Q: How does a nanobody grip a mostly helical surface where oily and aromatic side chains lie among charged ones? That is the problem posed by this site on complement C5a anaphylatoxin.

The target is: MLQKKIEEEAAKYKYAMLKKCCYDGAYRNDDETCEERAARIKIGPKCVKAFKDCCYIANQVRAEQSHKNIQLGR

The starting nanobody is: EVQLVESGGGLVQPGRSLTLSCAASGFIFEDNFMGWYRQAPGKQRELVAAIIGGGTGYADSVKGRFTISRDNAKNSIYLQMNSLRPEDTALYYCAAYLLDDFTLYWGQGTQVTVSS

Computed backbone of the complex, before any changes:
Amino acid sequence: MLQKKIEEEAAKYKYAMLKKCCYDGAYRNDDETCEERAARIKIGPKCVKAFKDCCYIANQVRAEQSHKNIQLGR
Amino acid sequence: EVQLVESGGGLVQPGRSLTLSCAASGFIFEDNFMGWYRQAPGKQRELVAAIIGGGTGYADSVKGRFTISRDNAKNSIYLQMNSLRPEDTALYYCAAYLLDDFTLYWGQGTQVTVSS
């Protein structure tokens, strides 16, 4: 019973961290690529993935010049 | 289970307006990226509009004509499409990026046809 509550709180912390990683990645930065910015992350590989995915999505939203189609998983 | 259900597509004349809806379930709605993509026959799927990180963005081809919005109480996003053109003819998909599994999920699509 207490064990389930501990597990639920740990999951909330992990999700909140991933959300912050995603939002940091989506933040506008005209000077660096998604890859360059992600290379400085030391939190962990899931944070790196969330950061990069959200960075790529946000760059598409900002109407980059034509040509690249990026299809994320399905 | 993640579900995205689009509605509101149809056949309209050029210059008219249409509102698309996407009802979402099976995830924490307000914390994820969500957006609208479209795919015209023989073309690659392209991002049209999105909500991410509290902001919105649009493809240049629709900027000023289309508006994305979110209603958290209804777990839904919308795409208001004004001044429709034949070039907007496409299958429109709702999409959500989930941090749970780092996957972009898609709805079934709703057809928009702009023709005289």

A: It has to bury nonpolar surface without leaving polar groups stranded away from water. All structures and outcomes here are computed predictions, plausible but unconfirmed by measurement. Each mutant is built on and compared with the reference, the best design so far. Numbering runs sequentially along each chain, not by an antibody scheme.

Q: Binder Phe29, in the CDR1 loop, has no lasting target contact. In which direction does phenylalanine 29 to valine push binding?

A: Upward, in the prediction, so this mutant becomes the reference. Val29 makes no lasting contact either, but the binder repositions. Its Phe33 gains target Cys54 and Ala58, its Ile52 trades target Ala26 and Cys54 for Tyr23, and its Ile28 leaves target Tyr15. The benefit seems indirect, perhaps through the shape of the loop.

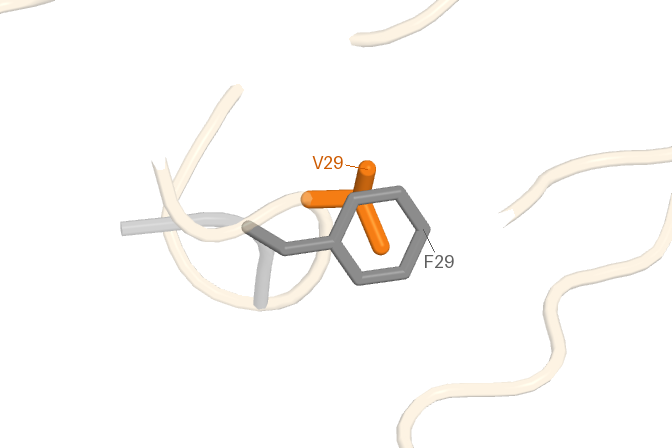
Phenylalanine 29 to valine, with the old binder laid onto the new pose, the old side chain gray and the new orange; target residues, blue in close-ups, are too distant to appear. In every panel, a dashed line is a polar contact in that particular model; the text counts only contacts that most of the models share.

Q: Binder Ile52, in CDR2, now rests against target Tyr23 and Leu72. Is the isoleucine 52 to serine mutant a weaker or stronger partner?

A: Much weaker, by prediction, with no reliable binding pose. Small, polar serine probably cannot replace the nonpolar surface that isoleucine offers those residues.

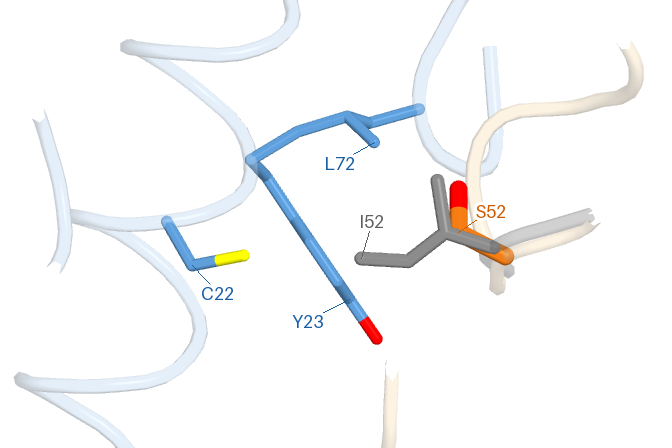
Isoleucine 52 to serine, overlaid on the reference pose, with target Cys22, Tyr23 and Leu72.

Q: Binder Asp31 lies against target Tyr15 and forms a salt bridge with Lys19. If we swap aspartate 31 to tryptophan, does the binder hold on any differently?

A: Yes, it is predicted to lose much of its hold, and its placement becomes uncertain. Losing the charge pair and adding a bulky ring may both contribute.

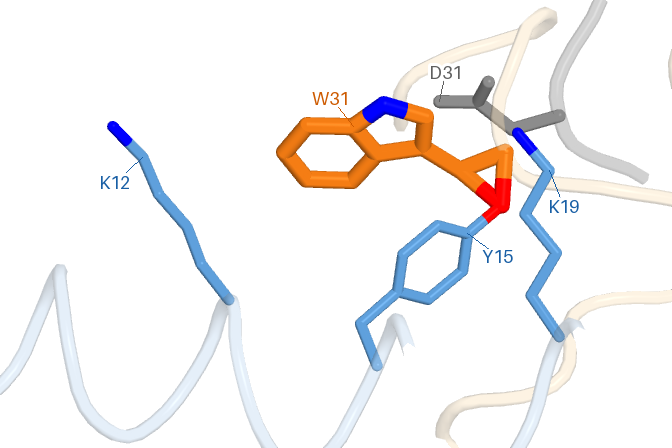
Aspartate 31 to tryptophan, with target Lys12, Tyr15 and Lys19.

Q: At that same contact, which way does aspartate 31 to histidine push binding?

A: Sharply downward in the model, again without a dependable pose. Histidine is smaller than tryptophan but also lacks the negative charge, which suggests that pairing with target Lys19 matters.

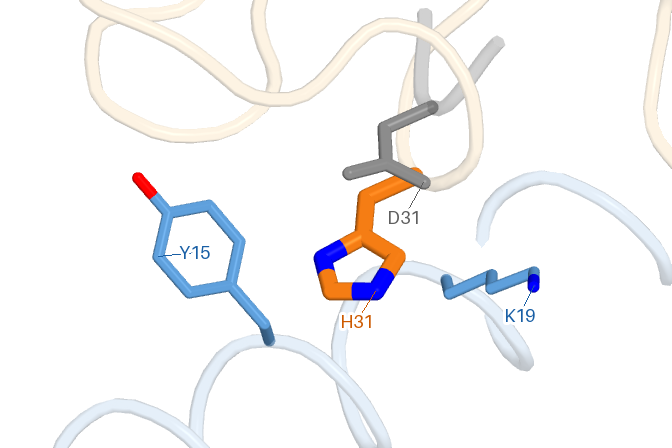
Aspartate 31 to histidine, with target Tyr15 and Lys19.

Q: Binder Gly53 just brushes target Tyr23 and Gly73. Does glycine 53 to serine make a weaker or stronger partner?

A: Weaker, the prediction suggests, and no clear pose emerges. The loop may need glycine's small size or its unusual backbone freedom here.

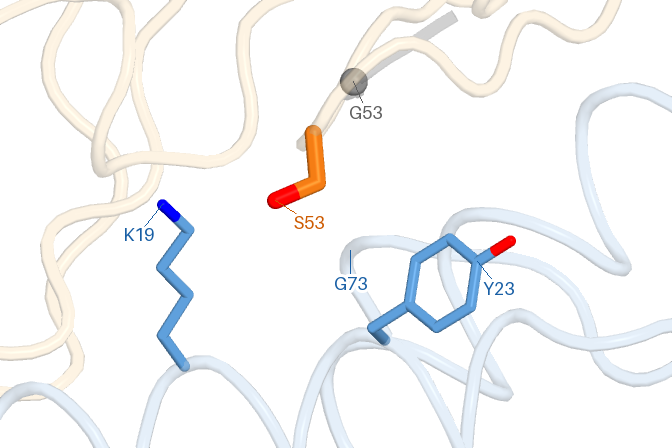
Glycine 53 to serine, with target Lys19, Tyr23 and Gly73.

Q: Binder Leu99, in CDR3, nestles among target Tyr15, Leu18, Lys19 and Cys22. Does leucine 99 to aspartate change the hold?

A: Yes, the predicted hold is far poorer, with no trustworthy pose. Despite the lysine, this patch is largely nonpolar, and burying a carboxylate in it is probably costly.

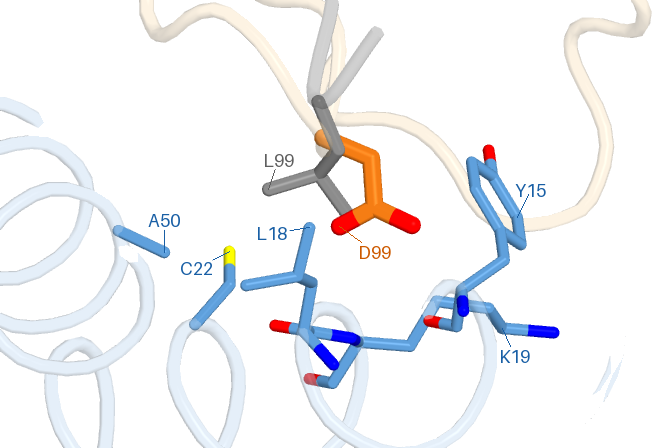
Leucine 99 to aspartate, overlaid on the reference pose, with target Tyr15, Leu18, Lys19 and Cys22.

Q: Binder Gly54 only grazes target Gly73. In which direction does glycine 54 to asparagine move binding?

A: Downward, as computed. Asn54 finds no stable partner. The backbone of binder Asp31 gains a hydrogen bond to target Tyr15, while binder Phe33 loses target Ala58. The swap may disturb nearby packing without adding any of its own.

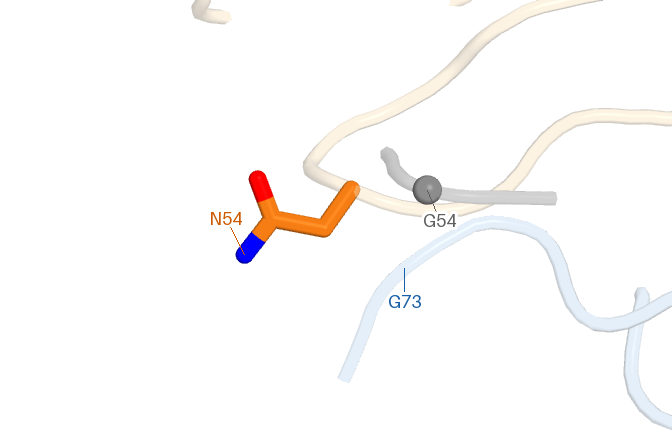
Glycine 54 to asparagine, with target Gly73.

Q: Back at the patch around target Leu18 and Cys22, is the leucine 99 to tyrosine mutant a weaker or stronger partner?

A: Far weaker, it appears from the model, which cannot place it reliably. Tyrosine offers plenty of nonpolar surface, but its long, rigid side chain may not fit.

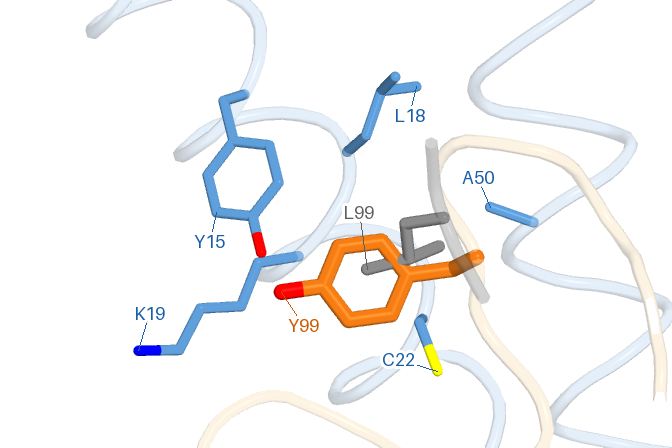
Leucine 99 to tyrosine, with target Tyr15, Leu18, Lys19 and Cys22.

Q: Binder Phe102 sits against target Leu18, Lys46, Lys49 and Ala50. With phenylalanine 102 to tyrosine, does the binder hold on differently?

A: Yes, its expected grip drops steeply, and the pose is unresolved. Only a hydroxyl is added, so the ring probably occupies a snug spot with no room or partner for that group.

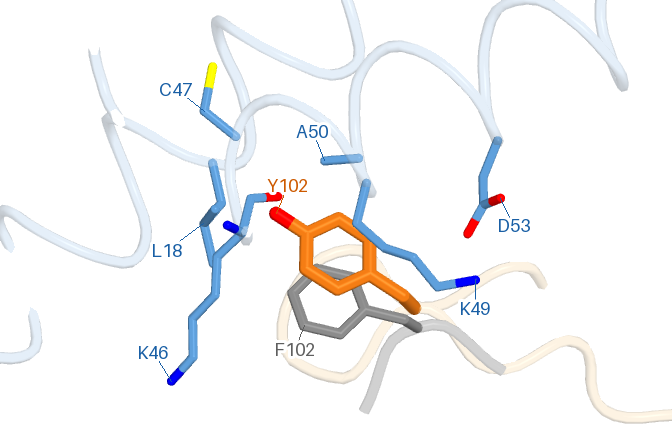
Phenylalanine 102 to tyrosine, overlaid on the reference pose, with target Leu18, Lys46, Lys49 and Ala50.

Q: Where does leucine 99 to isoleucine, again facing target Tyr15, Leu18, Lys19 and Cys22, send binding?

A: Far downward in the prediction, with no convincing pose. Isoleucine matches leucine in size and oiliness but branches closer to the backbone. Taken with aspartate and tyrosine, this suggests that the patch selects for shape as well as chemistry.

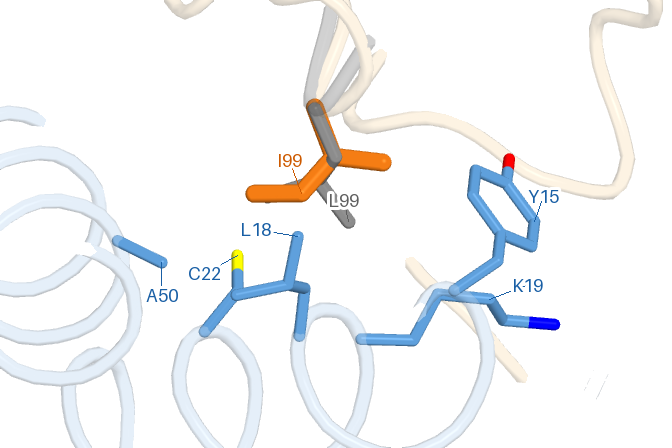
Leucine 99 to isoleucine, with target Tyr15, Leu18, Lys19 and Cys22.

Q: Binder Gly57, in CDR2, lightly touches target Val61. Is the glycine 57 to phenylalanine mutant a weaker or stronger partner?

A: Weaker, as modelled. Its pose is too uncertain for contacts to explain why, though a broad, rigid ring may be awkward here.

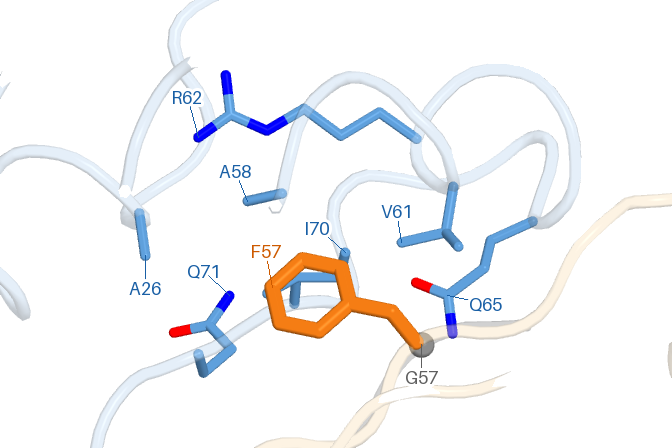
Glycine 57 to phenylalanine, overlaid on the reference pose, with target Ala58, Val61, Arg62 and Gln65.

Q: Binder Tyr97, in CDR3, hydrogen-bonds to target Asp53 and presses against it, Cys54 and Ile57. Does tyrosine 97 to asparagine alter the hold?

A: Yes, the computed hold loosens greatly, leaving no well-defined pose. Asparagine can form hydrogen bonds, but it is probably too short to reproduce this one or the ring's packing.

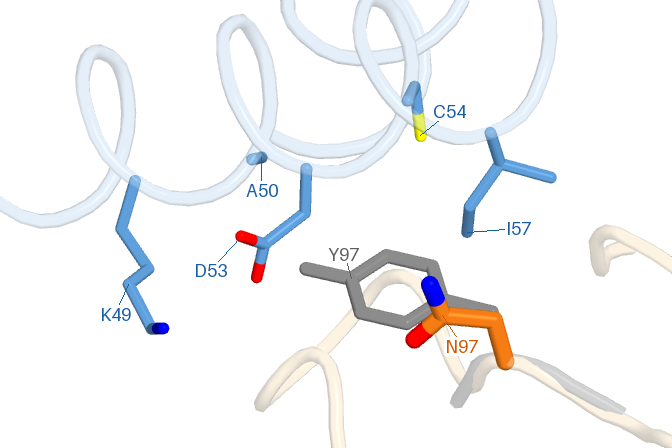
Tyrosine 97 to asparagine, overlaid on the reference pose, with target Asp53, Cys54 and Ile57.

Q: Against those same target residues, which way does tyrosine 97 to phenylalanine push binding?

A: Steeply downward, the model indicates, with no secure placement. The ring remains and only the hydroxyl goes, pointing to the hydrogen bond with target Asp53 as important.

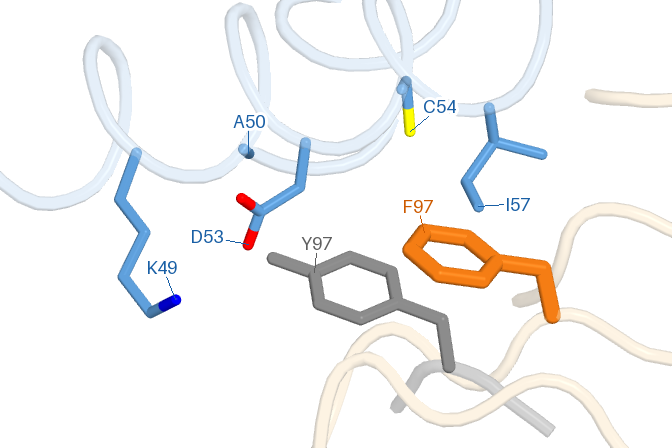
Tyrosine 97 to phenylalanine, with target Asp53, Cys54 and Ile57.

Q: Returning to the glancing contact with target Tyr23 and Gly73, does glycine 53 to leucine give a weaker or stronger partner?

A: Much weaker, by prediction, and without a credible pose. Leucine costs more than serine does, consistent with a tight turn that has little space for a side chain.

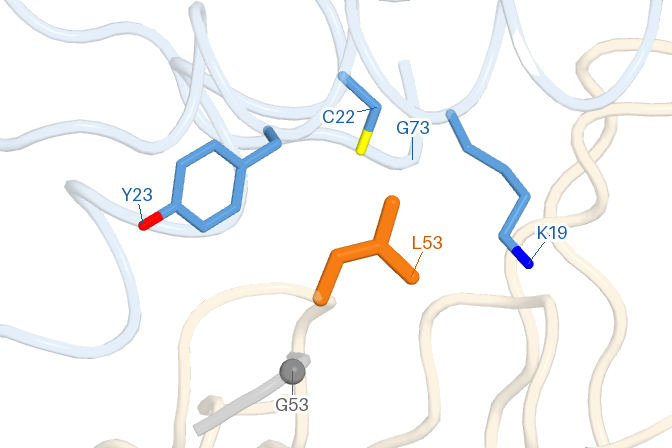
Glycine 53 to leucine, with target Lys19, Cys22, Tyr23 and Gly73.

Q: Binder Gly55 hardly reaches target Gly73. If we swap glycine 55 to leucine, does the binder hold on any differently?

A: Yes, it is predicted to hold on better, and this mutant, which keeps Val29, becomes the reference. Leu55 lies against target Tyr23, Ala26, Tyr27, Glu64 and Gln65. Binder Thr56 gains a backbone-to-backbone hydrogen bond with target Glu64, while binder Ile52 loses target Tyr23. Leucine likely helps by covering surface that glycine leaves unused.

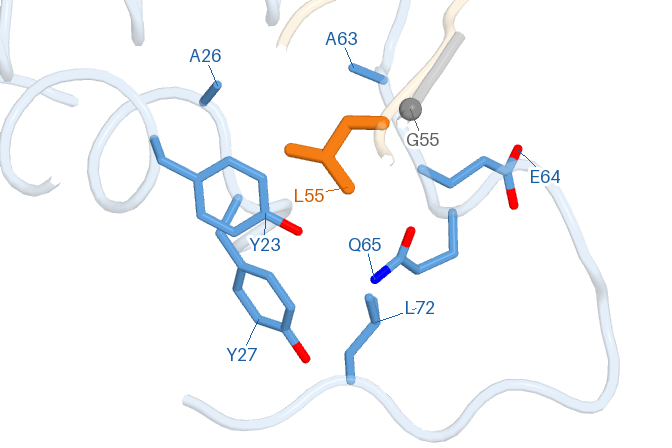
Glycine 55 to leucine, with target Tyr23, Ala26, Tyr27, Glu64 and Gln65.

Q: In this reference, binder Tyr97 still bonds to target Asp53 and touches Cys54 and Ile57. In which direction does tyrosine 97 to phenylalanine push binding now?

A: Far downward again, as computed, with the pose in doubt. The added CDR2 packing apparently cannot make up for the missing hydroxyl.

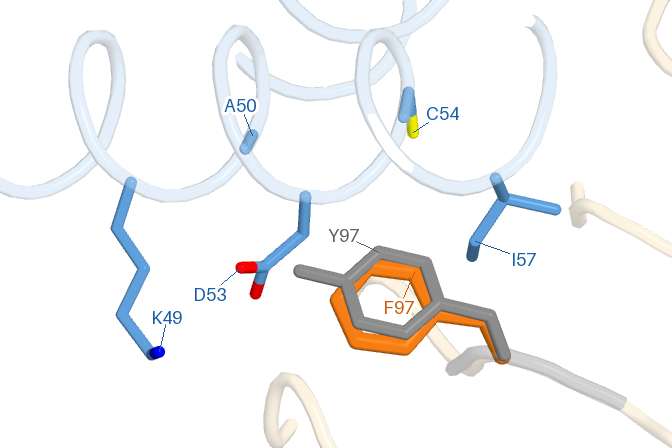
Tyrosine 97 to phenylalanine, overlaid on the reference pose, with target Asp53, Cys54 and Ile57.

Q: Binder Gly57 now skims target Val61, Arg62 and Ala63. Is the glycine 57 to glutamate mutant a weaker or stronger partner?

A: Far weaker, the model suggests. Glu57 meets target Val61 and forms a salt bridge with Arg62, but the binder shifts. Its Thr56 loses the backbone bond to target Glu64, its Leu55 leaves target Gln65, and its Asp31 stops packing against target Lys19. The new charge pair seems not to repay those losses.

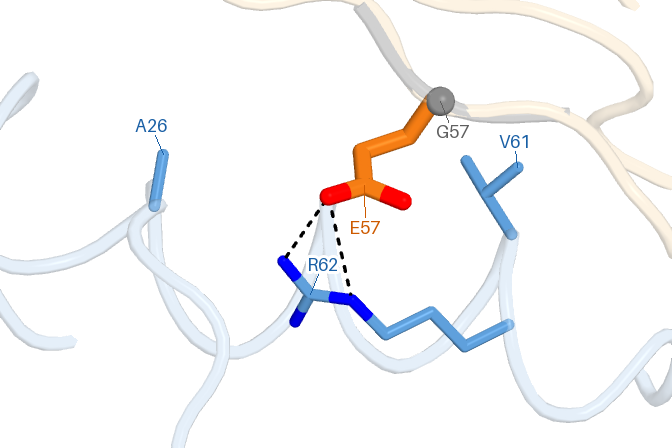
Glycine 57 to glutamate, the old binder laid onto the new pose, with target Ala26, Val61 and Arg62.

Q: From those same faint contacts, does glycine 57 to leucine change the hold?

A: Yes, the predicted hold improves, making this the reference. Leu57 settles against target Ala58 and the pose moves. The backbone of binder Glu30 gains a hydrogen bond to target Lys19, and binder Tyr37 touches and hydrogen-bonds to target Gln60. Binder Asp31, Phe33 and Leu55 lose packing against target Lys19, Ala58 and Gln65, respectively. An uncharged, moderately sized side chain may suit this spot, though the gain could also come from the new pose.

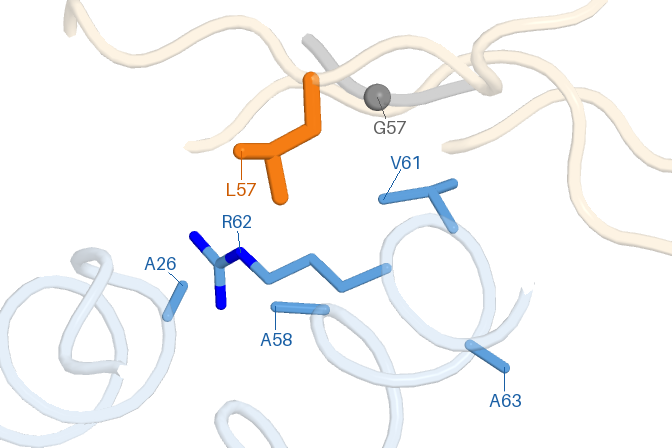
Glycine 57 to leucine, with target Ala26, Ala58, Val61, Arg62 and Ala63.

Q: Which design comes out best overall?

A: The one combining phenylalanine 29 to valine, glycine 55 to leucine and glycine 57 to leucine. It is predicted to bind far better than the start, with moderate confidence in its modelled interface.

Its sequence is: EVQLVESGGGLVQPGRSLTLSCAASGFIVEDNFMGWYRQAPGKQRELVAAIIGGLTLYADSVKGRFTISRDNAKNSIYLQMNSLRPEDTALYYCAAYLLDDFTLYWGQGTQVTVSS

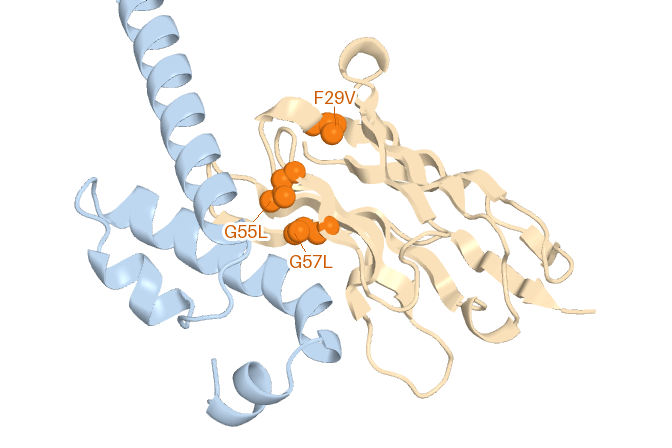
The whole final complex, with the target pale blue, the binder pale orange and side chains that differ from the start as orange spheres.

Q: What does this target want from a binder?

A: The predictions favor a closely fitted CDR3. That means Tyr97 with its hydroxyl on target Asp53, Leu99 among target Tyr15, Leu18, Lys19 and Cys22, and the plain ring of Phe102 against target Leu18, Lys46, Lys49 and Ala50.

In CDR2 they favor aliphatic side chains: Ile52 on target Cys22 and Tyr23, Leu55 on target Tyr23 and Ala26, and Leu57 on target Ala58. In CDR1 they prefer Val29, apparently for an indirect effect, and Asp31 beside target Tyr15. Binder Phe33, Tyr37 and Leu47 together cover target Cys54, Ile57, Gln60 and Val61, although no swap tests them.

They argue against replacing binder Gly53 or Gly54, putting serine at 52, trading the charge at 31 for a ring, or placing glutamate or phenylalanine at 57. At 97, 99 and 102, even a closely related side chain carries a large predicted cost.